The target is the sporulation initiation factor Spo0A C-terminal domain-containing protein from Cuneatibacter sp. NSJ-177: MYTKLVKSVILRIAGRPTAIGYRQLTKAVTLVYQSGGTDRNLTTVIYPQIAEEMGSTPQTVARNIARAVEDCWEHGDRKNLEGIARRRLNEKPSPGELIYYIYQYCADMLDGRIKQ

The starting binder is an antibody Fv: VH: EVKLHQSGAELVNPGASVKISCKAPGYTFPSNRIEWVKQRPGHGLEWIGEIDLKNGETNYNEKFKDKATFTADTSSNTAYMQLSSLTSDDSAVYYCAKGPPLYWGQGTTVTVSS VL: DIELTQSPSSMYASLGERVTITCKASQDIQYRLNWFQQKPGKSPKTLIYHATVLADGVPSRFSGSGSGQDYSLIISSLEFEDMGIYYCLQNYKYPLTFGGGTKLELK

The two are predicted to dock like this:
Amino acid sequence: MYTKLVKSVILRIAGRPTAIGYRQLTKAVTLVYQSGGTDRNLTTVIYPQIAEEMGSTPQTVARNIARAVEDCWEHGDRKNLEGIARRRLNEKPSPGELIYYIYQYCADMLDGRIKQ
Amino acid sequence: EVKLHQSGAELVNPGASVKISCKAPGYTFPSNRIEWVKQRPGHGLEWIGEIDLKNGETNYNEKFKDKATFTADTSSNTAYMQLSSLTSDDSAVYYCAKGPPLYWGQGTTVTVSS
Amino acid sequence: DIELTQSPSSMYASLGERVTITCKASQDIQYRLNWFQQKPGKSPKTLIYHATVLADGVPSRFSGSGSGQDYSLIISSLEFEDMGIYYCLQNYKYPLTFGGGTKLELK
């Protein structure tokens, strides 16, 4: 349920959605959700877990996700990205910021919150 | 298939009240909110309002604010809708639903005798 | 209130045909559009939520698309069990509102 929604939301902002960085971004958001939204330590917890699961290194995971963030910014739908972030974005978000925006947006959708 | 369980059909007199129950399963749902929906032949579907099972907060459709009253029993995961001052226009099938995605109850038919 | 206009109001289609049903909102509803099916005498069954996300247990021949004000439900290859009435529902703003429904019948 949560992962299906995350994939759908990422597809709406991706420029080139087949890139490995988007799969790793999906896993990062899912890991944050599974921890109850409290563990956002990318370099010491999230990226090493993804790297172990996918047979990679934390440095490679970090690069792939950063490239996905760049792709969203340069080639994706900026209006949808700002809709997910719920703010105007004057510059490219960090990987941590984007992971948090997607996490919170999807969590609110599953809760059924309606904003007035 | 996940389903909500509603109380049985009601045949009632004009001017009376009726109380419909909607029991959610005891396991995890994405949302704490119960939506109430009215369906009449030829009138489509109308949202009556919602109640949060955890904190009791309600949101009513303005059209129904003087007709429907929501309550909840958190310990049994059960929501209630009371319909008051019944008229023939209140004869309908009433659904509860929970989520997103919405998981629907089986419906409760209310018939107001003439 | 946000109005949802479904098209068509009714249609006939053949088995194996691709079917498209549309829902137009009176304002941008930012993907908060849901699709459900109701068969005669039965309760509704949710097919799609958040415009494009397939609910668990729903066949993959169902899909949703759209953004802003314009949304579609697509059945890629119609099956006999797909007969019924299809509704859209927005949960973007209070009050929640439904489309008028689309009755789908076999030729």

The site spans two kinds of surface. The light chain lies against target helices bearing Lys4, Leu5, Ser8, Arg12, Asn80, Tyr105 and Met109, and reaches Ile114 in a loop. The heavy chain meets the target's Met1 and the stretch from Leu110 to Arg113. Numbering runs sequentially along each chain, without an antibody scheme. All structures and binding effects here are computed, and none has been checked by experiment.

## Mutant 1: positions 30, 31 and 53

In light-chain Q30D+Y31F+V53I, the original Gln30 grazes the target's Tyr105, Tyr31 rests on Arg12 and hydrogen-bonds to Asn80, and Val53 lies against Lys4 and Leu5. The predicted consequence is weaker binding, so the starting design remains the running best.

Asp30 hydrogen-bonds to Tyr105, Phe31 stays on Arg12, and Ile53 extends to Ser8. But the pose shifts, breaking light-chain His50's hydrogen bond to Tyr105 and heavy-chain Arg33's salt bridge to Asp111. New backbone bonds elsewhere apparently fail to compensate.

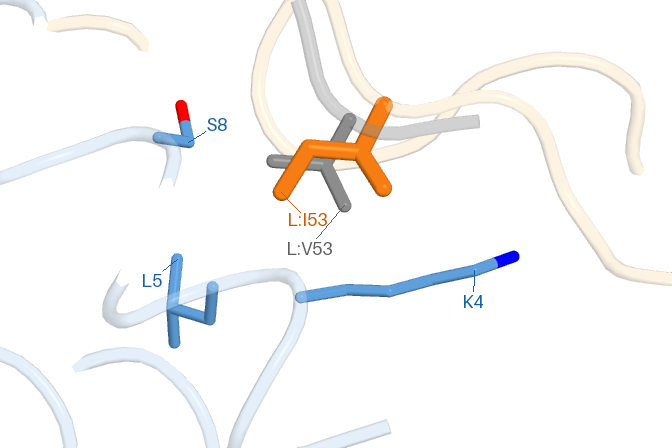
Light-chain V53I beside Lys4, Leu5 and Ser8, with the old side chain gray, the new one orange and target residues blue. The close-ups each come from a single predicted structure, whose polar contacts are dashed; only those that persist from model to model count as bonds in the text.

## Mutant 2: positions 31 and 52

Light-chain Y31F+T52D changes the tyrosine on the target's Arg12 and Asn80, and a threonine that hydrogen-bonds to Ser8. This binder should bind more avidly than the running best, and it takes over.

Phe31 packs against both Arg12 and Asn80. Asp52 keeps the Ser8 bond and adds a salt bridge to Arg12. That charge pairing is the likeliest gain, though the substitutions are not separated.

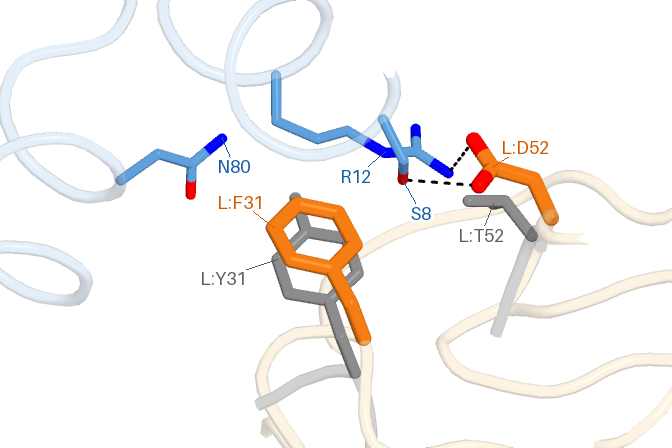
Light-chain Y31F+T52D with the target's Ser8, Arg12 and Asn80.

## Mutant 3: positions 50 and 96

Light-chain H50M+L96F replaces His50, which nestles among the target's Leu5, Tyr105 and Met109 and hydrogen-bonds to Tyr105, and Leu96, which touches Ile114. Predicted binding suffers badly, and both substitutions are dropped.

Met50 finds Leu5, Met109 and Leu110, with a backbone hydrogen bond to Arg12, but leaves Tyr105. Phe96 makes no lasting contact. Methionine cannot supply histidine's polar ring, and phenylalanine may be the wrong shape for Ile114.

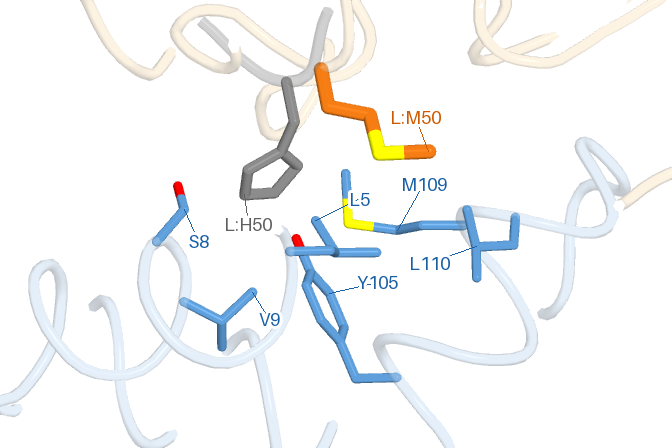
Light-chain H50M among the target's Leu5, Tyr105, Met109 and Leu110.

## Mutant 4: positions 100 and 103

Heavy-chain P100E+Y103W alters CDR-H3, where Pro100 sits on the target's Leu110 and Gly112 and Tyr103 brushes Met1. If the binder takes on this pair, its engagement will likely be severely impaired, so the running best stands.

No reliable pose emerges, leaving the cause uncertain. Glutamate could plausibly loosen the loop while placing a charge against hydrophobic Leu110.

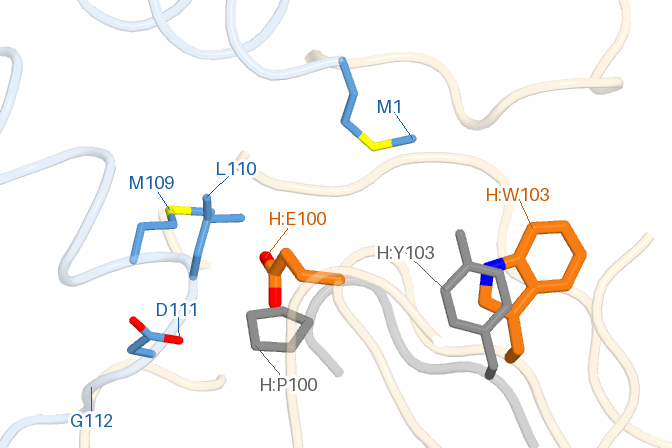
Heavy-chain P100E+Y103W near the target's Met1, Leu110 and Gly112.

## Mutant 5: positions 49 and 52

Light-chain Y49R+D52T swaps a framework tyrosine that skims the target's Met1 and Leu110, and reverts the aspartate bonded to Ser8 and Arg12. The modeled result is much poorer binding, and neither substitution is kept.

The complex cannot be placed with confidence. Threonine cannot form the Arg12 salt bridge, but the starting design docks with it, so some suspicion falls on putting arginine beside two hydrophobic residues.

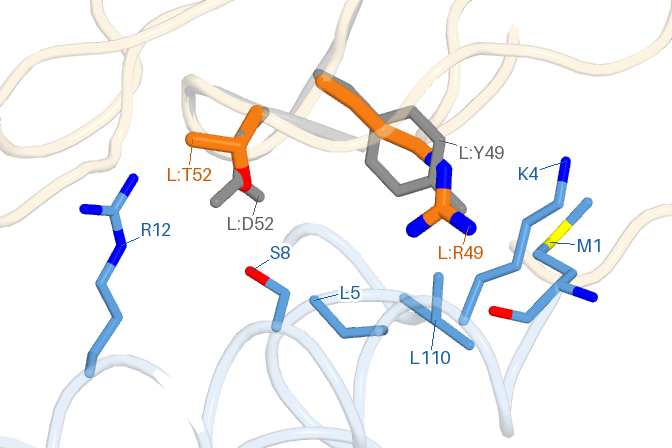
Light-chain Y49R+D52T laid onto the earlier design's pose, near the target's Met1, Ser8, Arg12 and Leu110.

## Mutant 6: positions 32 and 33

Heavy-chain N32P+R33Y comes with light-chain R32N. Heavy-chain Asn32 has no stable contact, while Arg33 pairs with the target's Asp111 and leans on Arg113. Light-chain Arg32 touches Tyr105 and Met109, hydrogen-bonding to the former, near Arg86. This mutant should bind far less avidly than the running best and is set aside.

There is no trustworthy pose to inspect. Both arginines sit near like charges, but their favorable contacts may outweigh that repulsion.

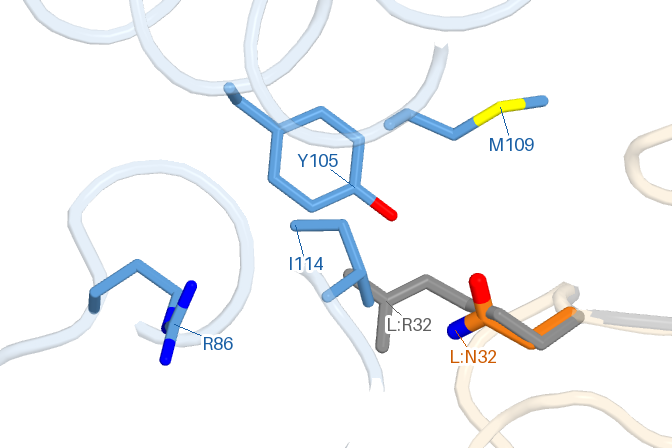
Light-chain R32N with the target's Arg86, Tyr105 and Met109.

## Mutant 7: positions 29 and 53

Heavy-chain F29S changes a residue with no steady hold on the target, while light-chain V53I enlarges the valine on Lys4 and Leu5. Binding is predicted to suffer, leaving the running best unchanged.

Ser29 grazes Met1, Ile53 adds Ser8, and light-chain Tyr92 picks up Lys115. These gains do not explain the decline. Phe29 may support its own loop.

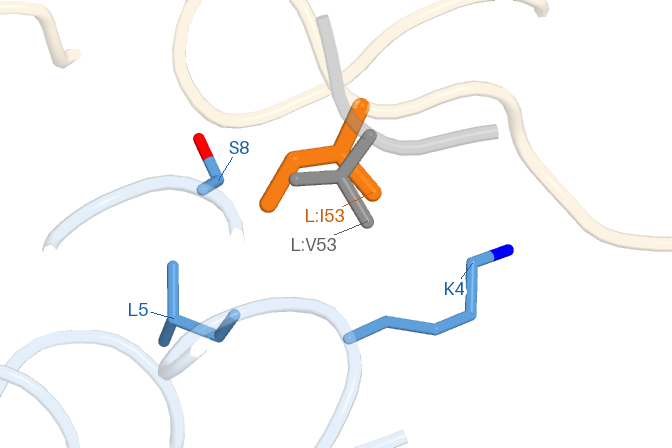
Light-chain V53I against the target's Lys4, Leu5 and Ser8.

## Mutant 8: positions 55 and 31

Heavy-chain N55D affects a residue without regular target contact, and light-chain F31N replaces the ring on Arg12 and Asn80. With these substitutions, engagement will likely be greatly weakened, and they are discarded.

Neither new residue holds the target. The pose shifts, bringing heavy-chain CDR-H1 onto the target's Tyr33 and Gln34 and taking light-chain His50 off Leu5. A small amide probably cannot replace the broad face an aromatic ring offers Arg12.

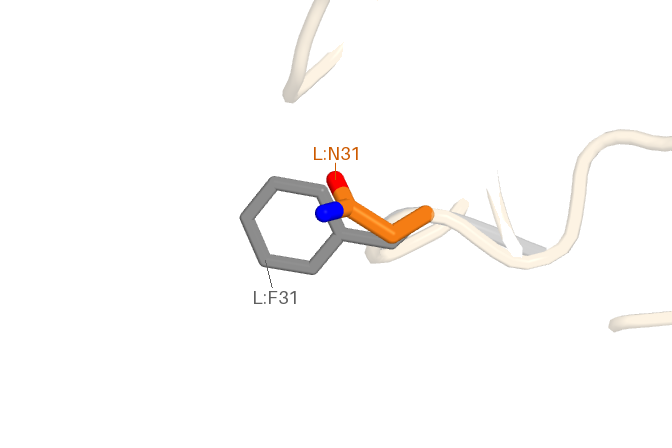
Light-chain F31N with the old binder laid onto the new pose and no target residue near enough to draw.

## Mutant 9: positions 32, 49 and 96

Heavy-chain N32P joins light-chain Y49V+L96I. Asn32 has no consistent partner, Tyr49 only skims the target's Met1 and Leu110, and Leu96 rests on Ile114. The computed consequence is improved binding, making this the running best.

Pro32 brushes Asp111, Val49 packs against Met1, and Ile96 retains Ile114. Branched aliphatic side chains may fit these hydrophobic spots well, and proline may stiffen CDR-H1, but the credit cannot be divided.

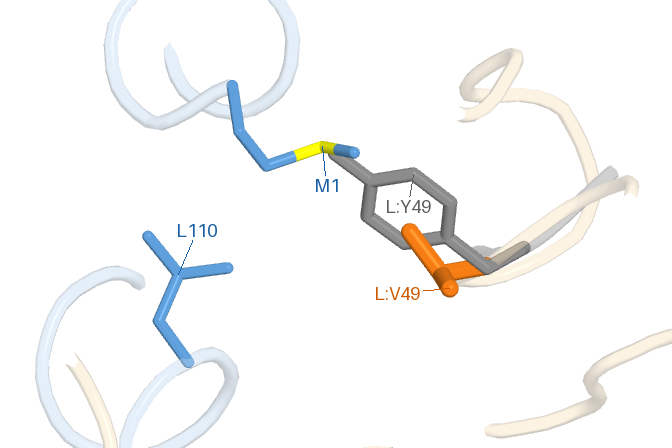
Light-chain Y49V beside the target's Met1 and Leu110.

## Mutant 10: positions 32, 31 and 52

Heavy-chain P32H accompanies light-chain F31Q+D52N. Pro32 lies lightly on the target's Asp111, Phe31 covers Arg12 and Asn80, and Asp52 bonds to Ser8 and Arg12. The mutant should bind much less avidly than the running best, which stays.

None of the replacements keeps a steady contact, and light-chain Asp28 loses its salt bridge to Lys79. Removing both ring and charge from around Arg12 probably releases that side of the interface.

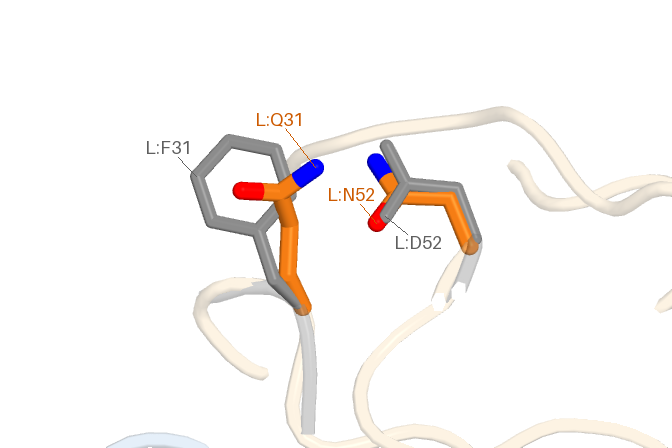
Light-chain F31Q+D52N with the old binder laid onto the new pose and no target residue within drawing range.

## Mutant 11: positions 33, 32 and 49

Heavy-chain R33Y is combined with light-chain R32N+V49Y. Here Arg33 hydrogen-bonds to the backbone of the target's Asp111 and lies along Gly112 and Arg113, Arg32 rests on Tyr105 and Met109, and Val49 touches Met1. Modeled binding suffers heavily, and nothing carries forward.

No dependable pose is found. Earlier designs accommodate Tyr49, so the two arginine substitutions, shared with mutant 6, are the stronger suspects.

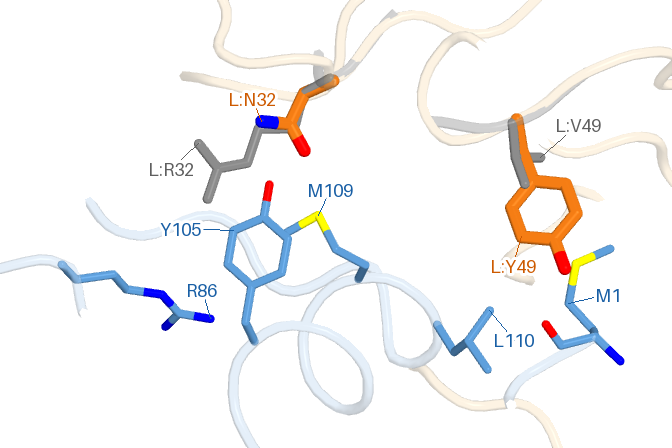
Light-chain R32N+V49Y laid onto the earlier design's pose, near the target's Met1, Tyr105 and Met109.

## Mutant 12: positions 31 and 55

Heavy-chain S31V replaces a serine hydrogen-bonded to the backbone of the target's Asp111, and light-chain A55Y an alanine just within reach of Met1 and Lys4. If the binder takes on both, its engagement will likely be enhanced. It becomes the running best.

Val31 only grazes Asp111, but heavy-chain Lys54 now forms a salt bridge with that residue, and Tyr55 packs on Met1. The new charge pair and the ring's contact with methionine may together outweigh the lost hydrogen bond.

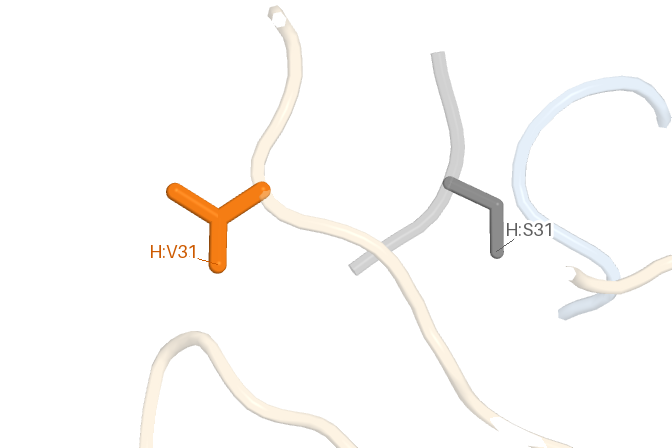
Heavy-chain S31V with the old binder laid onto the new pose and no target residue close enough to show.

## Mutant 13: positions 33 and 53

Heavy-chain R33K changes the arginine that bridges to the target's Asp111 and lines Gly112 and Arg113, while light-chain V53I revisits the contact with Lys4 and Leu5. The predicted effect is a steep fall in binding, so neither is adopted.

Lys33 holds only Gly112, and both it and heavy-chain Lys54 lack the Asp111 salt bridge. Ile53 adds Met1 and Ser8. Positive charge alone seems insufficient at position 33, where arginine's reach and flat guanidinium group may matter.

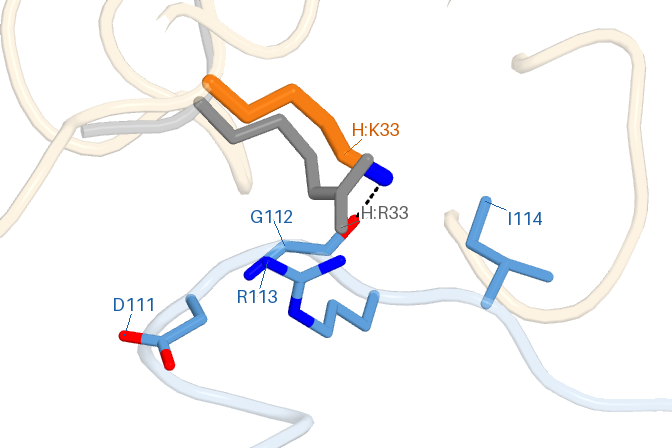
Heavy-chain R33K with the target's Asp111, Gly112 and Arg113.

## Mutant 14: positions 33 and 32

Heavy-chain R33Y and light-chain R32G replace the arginines on the target's Asp111 to Arg113 stretch and on Tyr105 and Met109, respectively. This binder should bind far less avidly than the running best and is not retained.

Tyr33 touches only Arg113, Gly32 has no steady contact, and heavy-chain Lys54 loses Asp111. Relieving charge repulsion apparently cannot repay the missing salt bridges and packing.

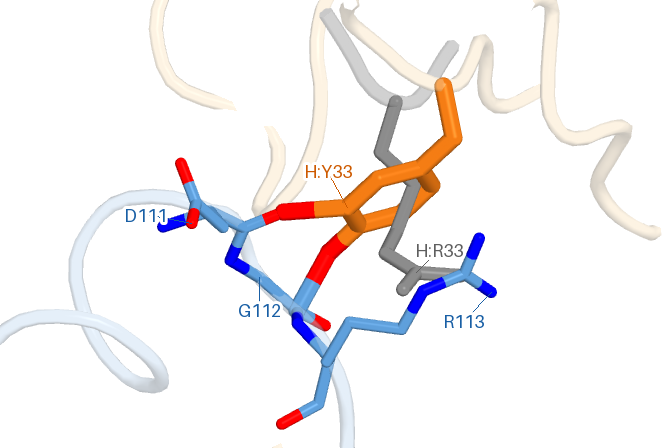
Heavy-chain R33Y beside the target's Asp111, Gly112 and Arg113.

## Mutant 15: positions 52, 55 and 93

In light-chain D52N+Y55S+K93R, the outgoing Asp52 bonds to the target's Ser8 and Arg12, Tyr55 covers Met1, and Lys93 brushes Ile114. Predicted binding declines, and the running best holds.

Asn52 hydrogen-bonds to both partners but cannot form a salt bridge. Ser55 merely skims Met1 and Lys4, and Arg93 is as peripheral as the lysine. The lost charge and lost ring are the likely costs.

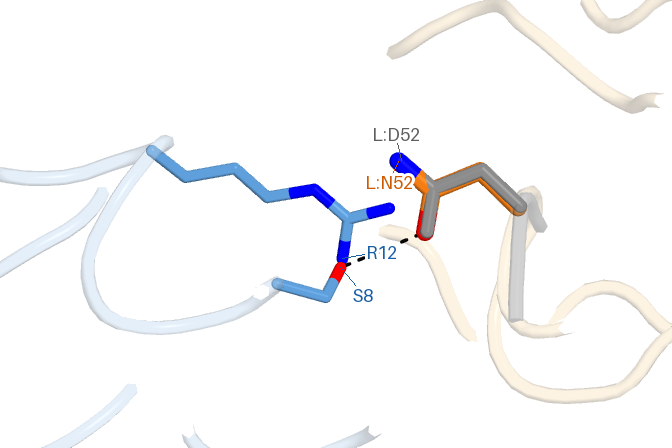
Light-chain D52N with the target's Ser8 and Arg12.

## What this target wants

The overall best is mutant 12, which has a confidently modeled interface and is predicted to bind far better than the start. It carries heavy-chain S31V+N32P and light-chain Y31F+Y49V+T52D+A55Y+L96I.

Its sequence is: VH: EVKLHQSGAELVNPGASVKISCKAPGYTFPVPRIEWVKQRPGHGLEWIGEIDLKNGETNYNEKFKDKATFTADTSSNTAYMQLSSLTSDDSAVYYCAKGPPLYWGQGTTVTVSS VL: DIELTQSPSSMYASLGERVTITCKASQDIQFRLNWFQQKPGKSPKTLIVHADVLYDGVPSRFSGSGSGQDYSLIISSLEFEDMGIYYCLQNYKYPITFGGGTKLELK

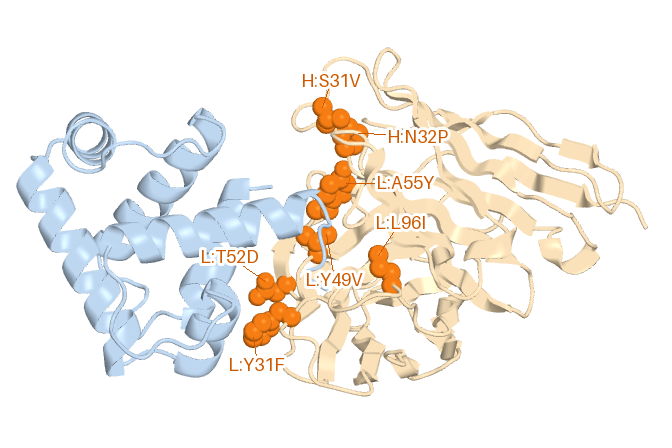
The final complex, with the target pale blue, the binder pale orange and side chains that differ from the start as orange spheres.

The predictions favor matching the target's exposed charges: light-chain Asp52 for Arg12, Asp56 for Lys4 and Asp28 for Lys79, with heavy-chain Arg33 and Lys54 for Asp111. They also favor close packing. On the light chain, that means an aromatic ring at 31 over Arg12, His50 and Arg32 on Tyr105 and Met109, Val49 and Tyr55 around Met1, and an aliphatic residue at 96 for Ile114. Heavy-chain Pro100 covers Leu110.

Because every mutant combines substitutions, single-position lessons remain inferences. Still, the predictions argue against replacing heavy-chain Arg33 or light-chain Arg32 despite nearby like charges, neutralizing light-chain Asp52, putting amides at light-chain 31, or adding charge beside Met1 and Leu110. Extra contact is no guarantee either: light-chain Ile53 touches more of the target than valine, yet appears only in mutants predicted to bind worse.